# Mutating a minibinder against a Rhodococcus RelE/ParE family toxin

The target was a type II toxin-antitoxin system RelE/ParE family toxin from Rhodococcus.

Target sequence: MAEITHTPNAAKTLDDLSMYVESLCPLDSEYIESEIKRVVQLIASSPNHPELRRAKFERAGRPFYVEVIKTSSYVDHDVAILWAMSAEEQPVILHYQLQYLR

Starting binder sequence: QSLEEFDFSKYNKKIESIAKKFKTASEEEKEKLAKEVAKDEDLLFSAVFLYVANPKNKIISELVAVIYSDPEKQKKLQEMLVNQ

Predicted starting complex, target first:
């Protein structure tokens, strides 16, 4: 199993997201957590996989990537995962966001 | 620049607060808020991230549209959003 680094911010936002999902989307919480695990494992094992890097943008000459996990067709509480490649060419998870502004 | 020191959550919270003001702002106030975001590299990054994360969000999409209102800025935005 491939291992992936989480920054301190990413670890905190993952904890916050898990608590929030249980409160806001209790019926979808297992699905959301399973999809997060699947996507993160894909980033860890195959960071160049063609299904990844839905969007890319640069800050200070460094590319950043975003993955979006849809939660429901009726309630749009999407999850976004911000990640990047380190100088050592290792993927690093930077931030988890639950999209709730419609 | 160290990825471990990147604290994106702080700027996300600031953008959420700005977006709330943006929702009820006049056109003049919207331009002032957009300038505030555009002046700060991290706020700008956060606004673009939230737009990329959910382009259907009307408030964030409008904020980004005001920030990138002229054609040259729109071209730069699209270049940032192109995935391979």

All structures and outcomes described here were predicted by computation, and no affinity was measured.

1. Gln1His/Asp42Glu/Phe45Asn left computed binding about level with the starting design, which remained the baseline. In the binder's third helix, Glu42 preserved the salt bridge to target Arg59. Phe45 had lain against target Phe57, Arg59, Phe64 and Leu82, whereas the small, polar Asn45 kept only Phe57 and hydrogen-bonded to the backbone of target Glu58. New packing by binder Phe6 on the target's Phe64, Leu82 and Leu94 may have compensated.

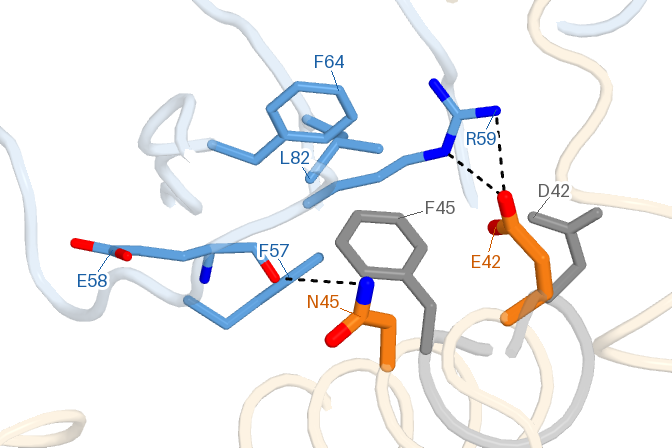
Phe45Asn and Asp42Glu near target Phe57, Arg59 and Phe64, with old side chains gray, new ones orange and target residues blue. Here and below, any dashes link polar atoms that lie close in one sampled model; the description keeps to bonds found in a majority of the models.

2. Glu16Asp/Phe49Thr/Val52Ile made little difference to the score and was set aside. Binder Phe49, also in the third helix, had spanned the target's Phe57, Val66, Ala80, Leu82, His95 and Gln97, while Thr49 reached only target Phe64 and Leu82. The pose shifted, and binder Glu4 gained a salt bridge to target Arg62, so the ring's loss was perhaps absorbed by a different fit.

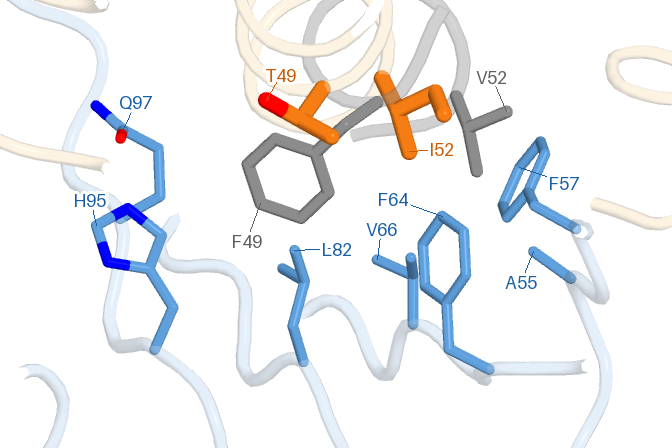
Phe49Thr and Val52Ile beside target Phe57, Phe64, Val66 and Leu82.

3. Ser9Asp/Phe49His/Asn54Glu was disfavored by the calculation and was dropped. Binder Ser9 had hydrogen-bonded to target Asn9, and binder Asn54 had rested on target Gln99. The candidate could not be placed reliably, leaving the cause uncertain. It added negative charge and put a more polar ring at a largely hydrophobic site, either of which could have been costly.

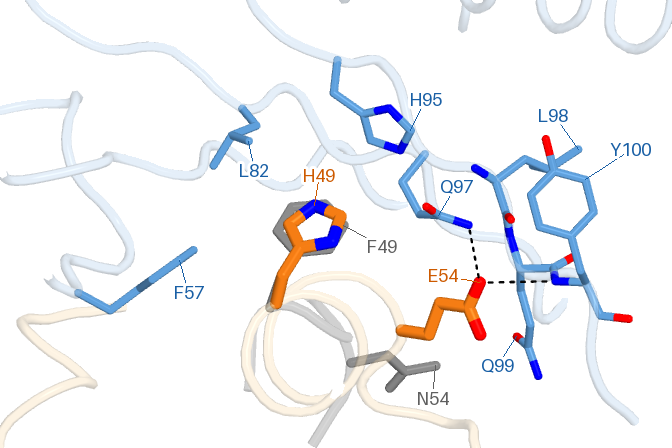
Phe49His and Asn54Glu with target Phe57, Leu82, His95 and Gln99.

4. Gln1Glu/Glu16Leu/Phe45Trp was neither favored nor disfavored, and the baseline stood. Binder Trp45 still covered target Phe57, Phe64 and Leu82 but left Arg59, which formed a salt bridge with binder Glu1. In the binder's first helix, Leu16 met target Leu101 where Glu16 had met Tyr100. The larger ring at position 45 appeared to fit without offering an advantage.

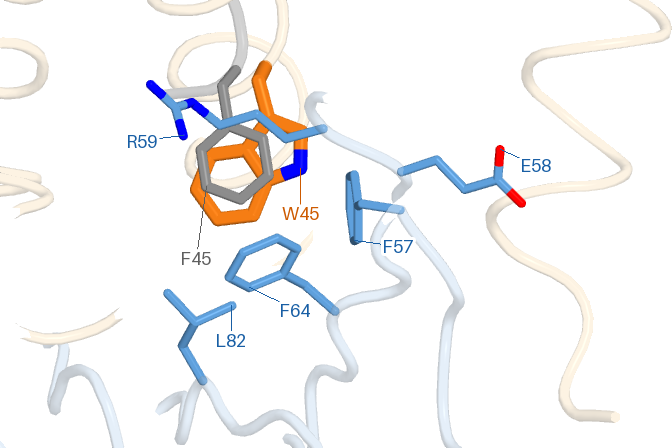
Phe45Trp against target Phe57, Arg59, Phe64 and Leu82.

5. With Leu3Ile/Phe8Ala, computed binding hardly moved, and neither mutation was kept. In the binder's N-terminal loop, Ile3 retained target Ala84, Ser86 and Val92 but lost Arg62, Phe64 and Leu94. Ala8, in the first helix, kept target His95 and lost Leu82. Binder Phe6 picked up target Phe64 and Leu82, suggesting that neighboring hydrophobic side chains could stand in for one another.

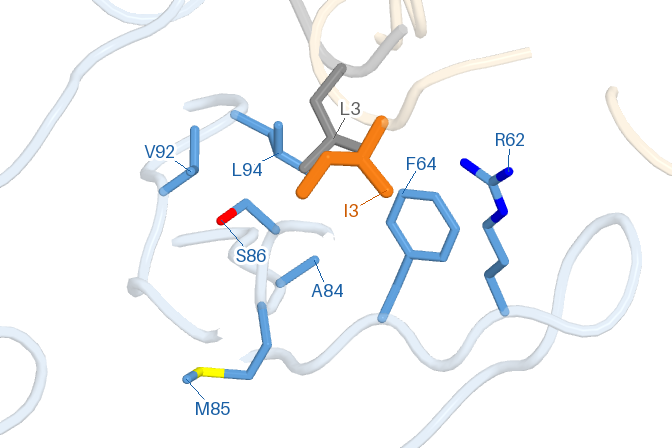
Leu3Ile among target Arg62, Phe64, Ala84, Val92 and Leu94.

6. Asp42Arg/Phe49Met/Asn83Phe was far inferior by the score and was discarded. No dependable pose emerged, so any explanation was tentative. Binder Arg42 replaced the acidic partner of target Arg59 with a like charge, and Met49 exchanged a broad ring for a flexible chain. The side chain of binder Phe83 also could not reproduce the hydrogen bond from Asn83 to the backbone of target Arg53.

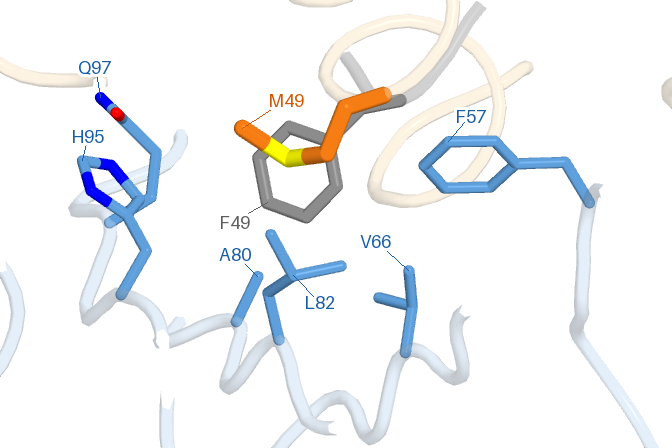
Phe49Met with target Phe57, Val66, Leu82 and His95.

7. Asp7Ser/Gln84Val scored much like the baseline and did not replace it. Both positions lay in binder loops at the margin of the interface. Ser7, like Asp7, only grazed target Asn9, while Val84 lost a faint contact with target Pro50. Neither side chain seemed to have had much to contribute.

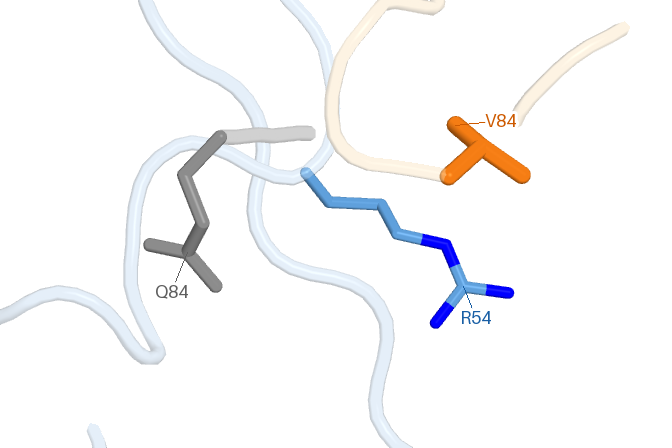
Gln84Val near target Arg54, with the old binder laid onto the new pose.

8. Asn12Ser/Ser46Ile/Leu50Phe raised computed binding greatly and became the baseline. Binder Ser12 kept the hydrogen bonds that Asn12 had made to target His95 and Gln97, and position 46 had no stable target contact before or after. In the third helix, Leu50 had packed on target Gln97, and the larger Phe50 also reached Leu101, as did binder Ala19. Covering this hydrophobic residue near the target's C-terminus was a plausible source of the gain, although no mutation was tested alone.

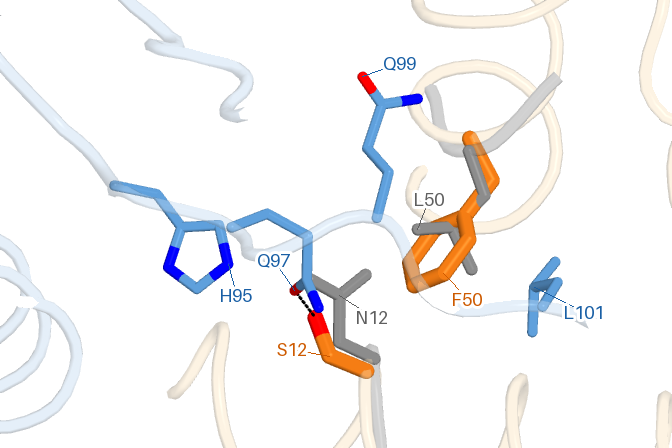
Leu50Phe and Asn12Ser beside target His95, Gln97 and Leu101.

9. Leu3Trp/Phe6Leu was strongly disfavored and was not carried forward. Binder Trp3 kept the contacts of Leu3 with target Arg62, Phe64 and Leu94 and added Ala84, while Leu6, like Phe6, only brushed target Arg59. These local changes did not explain the result. Farther away, binder Lys23 lost its hydrogen bond to the backbone of target Arg102, hinting that the fit had changed across the interface.

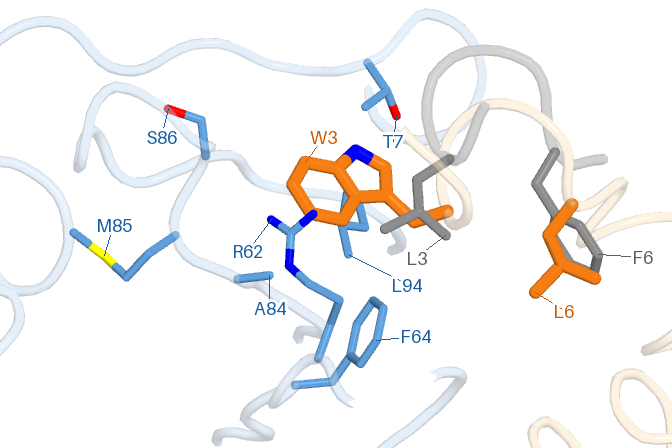
Leu3Trp and Phe6Leu near target Arg62, Phe64, Ala84 and Leu94.

10. Phe6Tyr/Lys23Glu/Val48Tyr was expected to hurt binding severely, and the baseline was retained. Binder Tyr6 gained packing on target Arg59 and Phe64. However, Lys23 in the first helix had packed on the target's terminal Arg102 and hydrogen-bonded to its backbone, and Glu23 did neither, as a carboxylate cannot take over an amine's role as donor. Binder Tyr48 made less contact with target Phe57 than Val48 had, and binder Phe49 lost that ring too. Either site could have accounted for the decline.

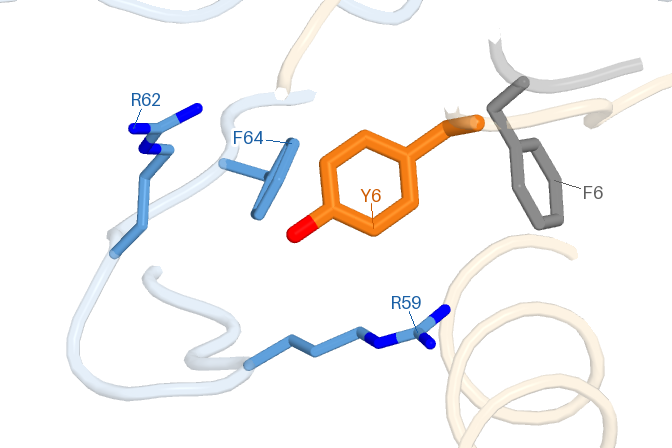
Phe6Tyr beside target Arg59, Arg62 and Phe64.

11. Phe6Met/Phe8Leu was superior by the score and was adopted as the baseline. Binder Phe6 had scarcely reached the target, whereas the flexible Met6 settled on target Phe64. Binder Leu8 gave up the packing of Phe8 on target Asn9, Leu82 and Leu94, but kept His95 and made a backbone hydrogen bond to Asn9. Binder Phe45 regained target Leu82. The slimmer pair may have allowed a closer fit, though their separate effects were unknown.

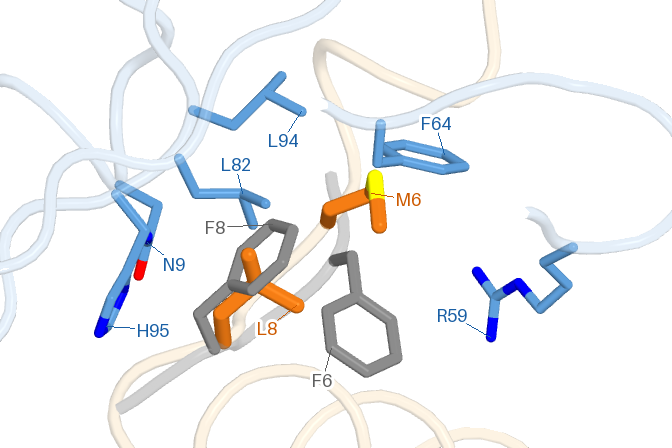
Phe8Leu and Phe6Met with target Asn9, Phe64, Leu82 and His95.

12. Computed binding fell sharply with Leu8Gly/Phe49Trp/Gln84Arg, which was rejected. Binder Gly8 lost the contacts of Leu8 with target Asn9 and His95, and glycine also tends to destabilize helices. Trp49 retained most partners of Phe49, apart from target Ala80, while binder Arg84 brought a like charge close to target Arg54. The hydrogen bond from binder Lys23 to target Arg102 disappeared as well, so several causes were possible.

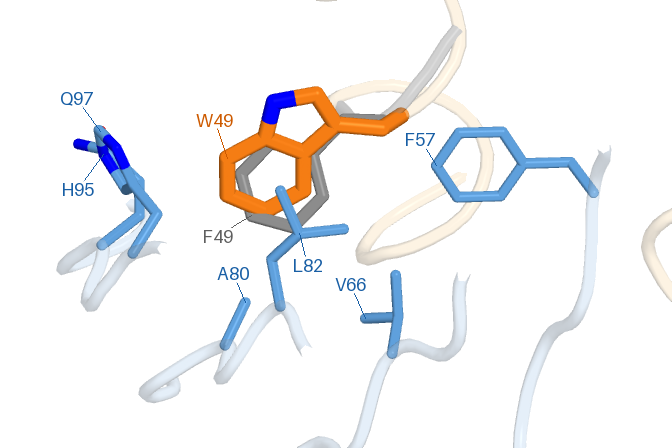
Phe49Trp against target Phe57, Val66, Ala80, Leu82 and His95.

13. The calculation heavily disfavored Lys23Gln/Phe45Leu, leaving the baseline in place. Binder Leu45 held target Phe57, Phe64 and Leu82, losing only Arg59. The shorter, neutral Gln23 lost the hydrogen bond to target Arg102 and most of its contact there. Binder Glu16 and Ala19 also let go of target Gln97 and Leu101, respectively. Since position 45 had tolerated larger changes in the starting design, the loss of Lys23 was the likelier cause.

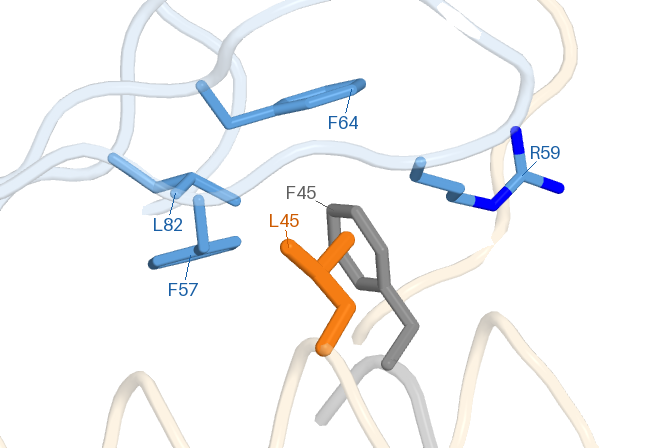
Phe45Leu beside target Phe57, Arg59, Phe64 and Leu82.

14. Glu4Phe/Asp42Glu/Gln84Arg was expected neither to help nor to hurt, and was not kept. Binder Phe4 packed on target Thr5 and Thr7, which Glu4 had only skimmed, but covering these small polar residues brought no evident benefit. Binder Glu42 again maintained the salt bridge to target Arg59. Arg84 had no lasting target contact, suggesting that it had not by itself caused the decline of candidate 12.

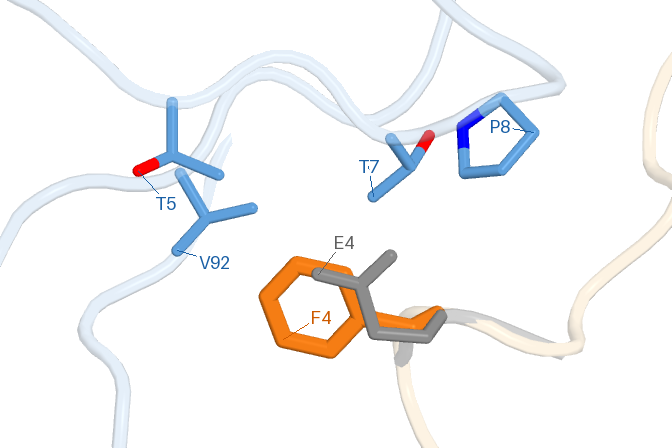
Glu4Phe near target Thr5, Thr7 and Pro8.

15. Phe49Val/Phe50Leu/Val64Leu proved markedly inferior by the score and was abandoned. Binder Val49 kept target Phe57, Val66 and Leu82 but no longer reached Ala80, His95 or Gln97. Leu50 kept target Gln97 and exchanged Leu101 for Gln99, while binder position 64 stayed off the interface. The salt bridge from binder Asp42 to target Arg59 was also lost. Shrinking both adjacent rings probably left too little surface against the target's strands.

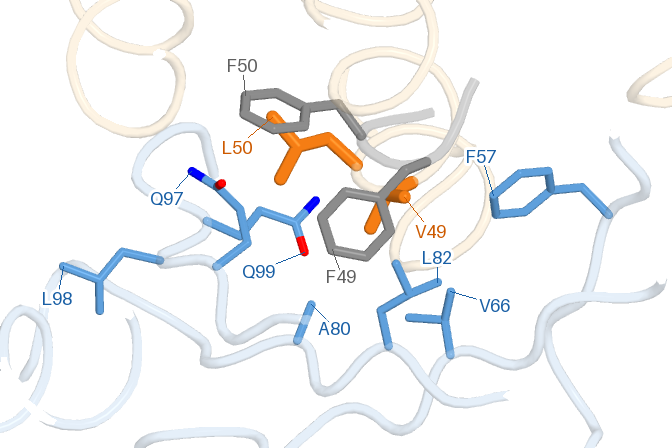
Phe49Val and Phe50Leu with target Phe57, Val66, Leu82, Gln97 and Gln99.

16. Glu4Gln/Ser9Gln/Val82Thr left computed binding essentially unchanged, so the baseline stayed. Binder Gln9 kept the backbone hydrogen bond of Ser9 to target Asn9, packed on target Lys12 and Thr13, and hydrogen-bonded to target Asp16. Binder Gln4 met target Thr7, and Thr82 made no stable contact. The added polar contacts may have done little more than replace interactions with water.

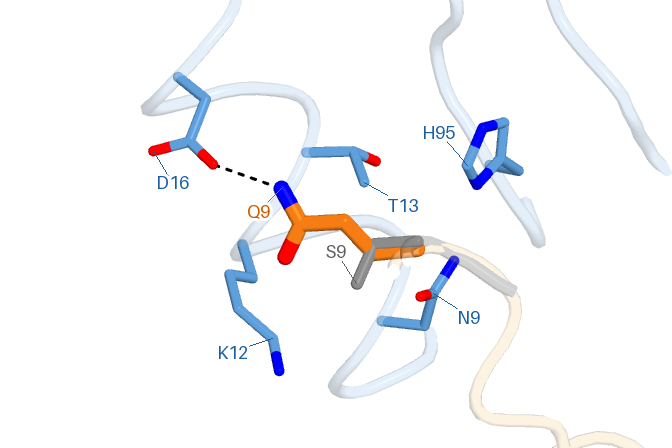
Ser9Gln beside target Asn9, Lys12, Thr13 and Asp16.

17. Phe49Arg/Ala53Pro/Met80Leu was expected to hurt binding greatly and was not adopted. Its pose was too uncertain for contacts to be assigned. Binder Arg49 would have put a charge on the hydrophobic patch around target Phe57, Val66 and Leu82, and Pro53 could have distorted the end of the third helix. Binder Met80 had packed on target Glu58 and shared a backbone hydrogen bond with it, and whether Leu80 could do likewise was unresolved.

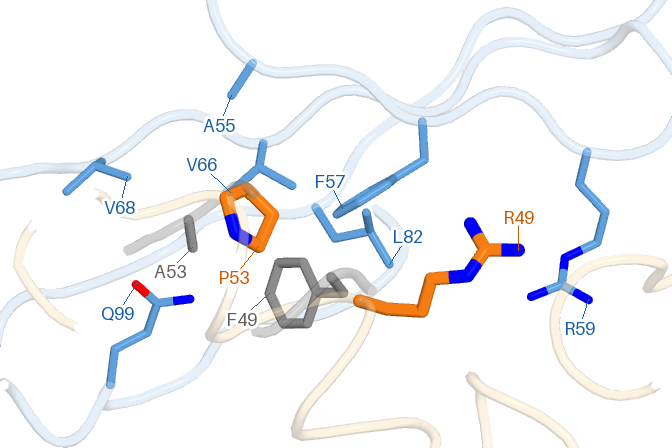
Phe49Arg and Ala53Pro near target Ala55, Phe57, Val66 and Leu82.

The best design was candidate 11, which carried Phe6Met/Phe8Leu/Asn12Ser/Ser46Ile/Leu50Phe. It had a confidently modelled interface and was far superior to the starting design by the score.

Final binder sequence: QSLEEMDLSKYSKKIESIAKKFKTASEEEKEKLAKEVAKDEDLLFIAVFFYVANPKNKIISELVAVIYSDPEKQKKLQEMLVNQ

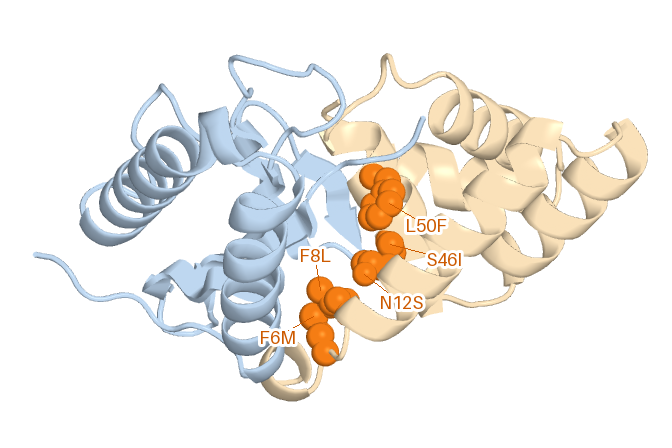
The final complex, with the target pale blue, the binder pale orange and the side chains that differ from the start as orange spheres.

The predictions favored a hydrophobic third helix laid across the target's strands. Binder Phe45, Val48, Phe49 and Val52 surrounded target Phe57, with the phenylalanines extending to Leu82. Position 45 tolerated asparagine and tryptophan in the starting design. Position 49 was best left as phenylalanine, since every candidate that replaced it scored lower except the one with threonine and a shifted pose, though all carried other mutations.

Toward the target's C-terminus, the predictions favored an aromatic ring at binder position 50 against target Gln97 and Leu101, and lysine at 23 to donate a hydrogen bond to the backbone of target Arg102. Elsewhere they favored an acidic side chain at binder position 42 opposite target Arg59, and aliphatic Leu3, Met6 and Leu8 against target Leu94, Phe64 and His95, respectively.

Changes to avoid, judged from combined mutations, included replacing binder Lys23, shrinking Phe49 and Phe50 together, placing positive charge at 42 or 49, adding bulk at 3 or 48, and putting glycine at 8 or proline at 53 in the helices. Extra peripheral contacts from binder positions 4 and 9 brought no predicted gain.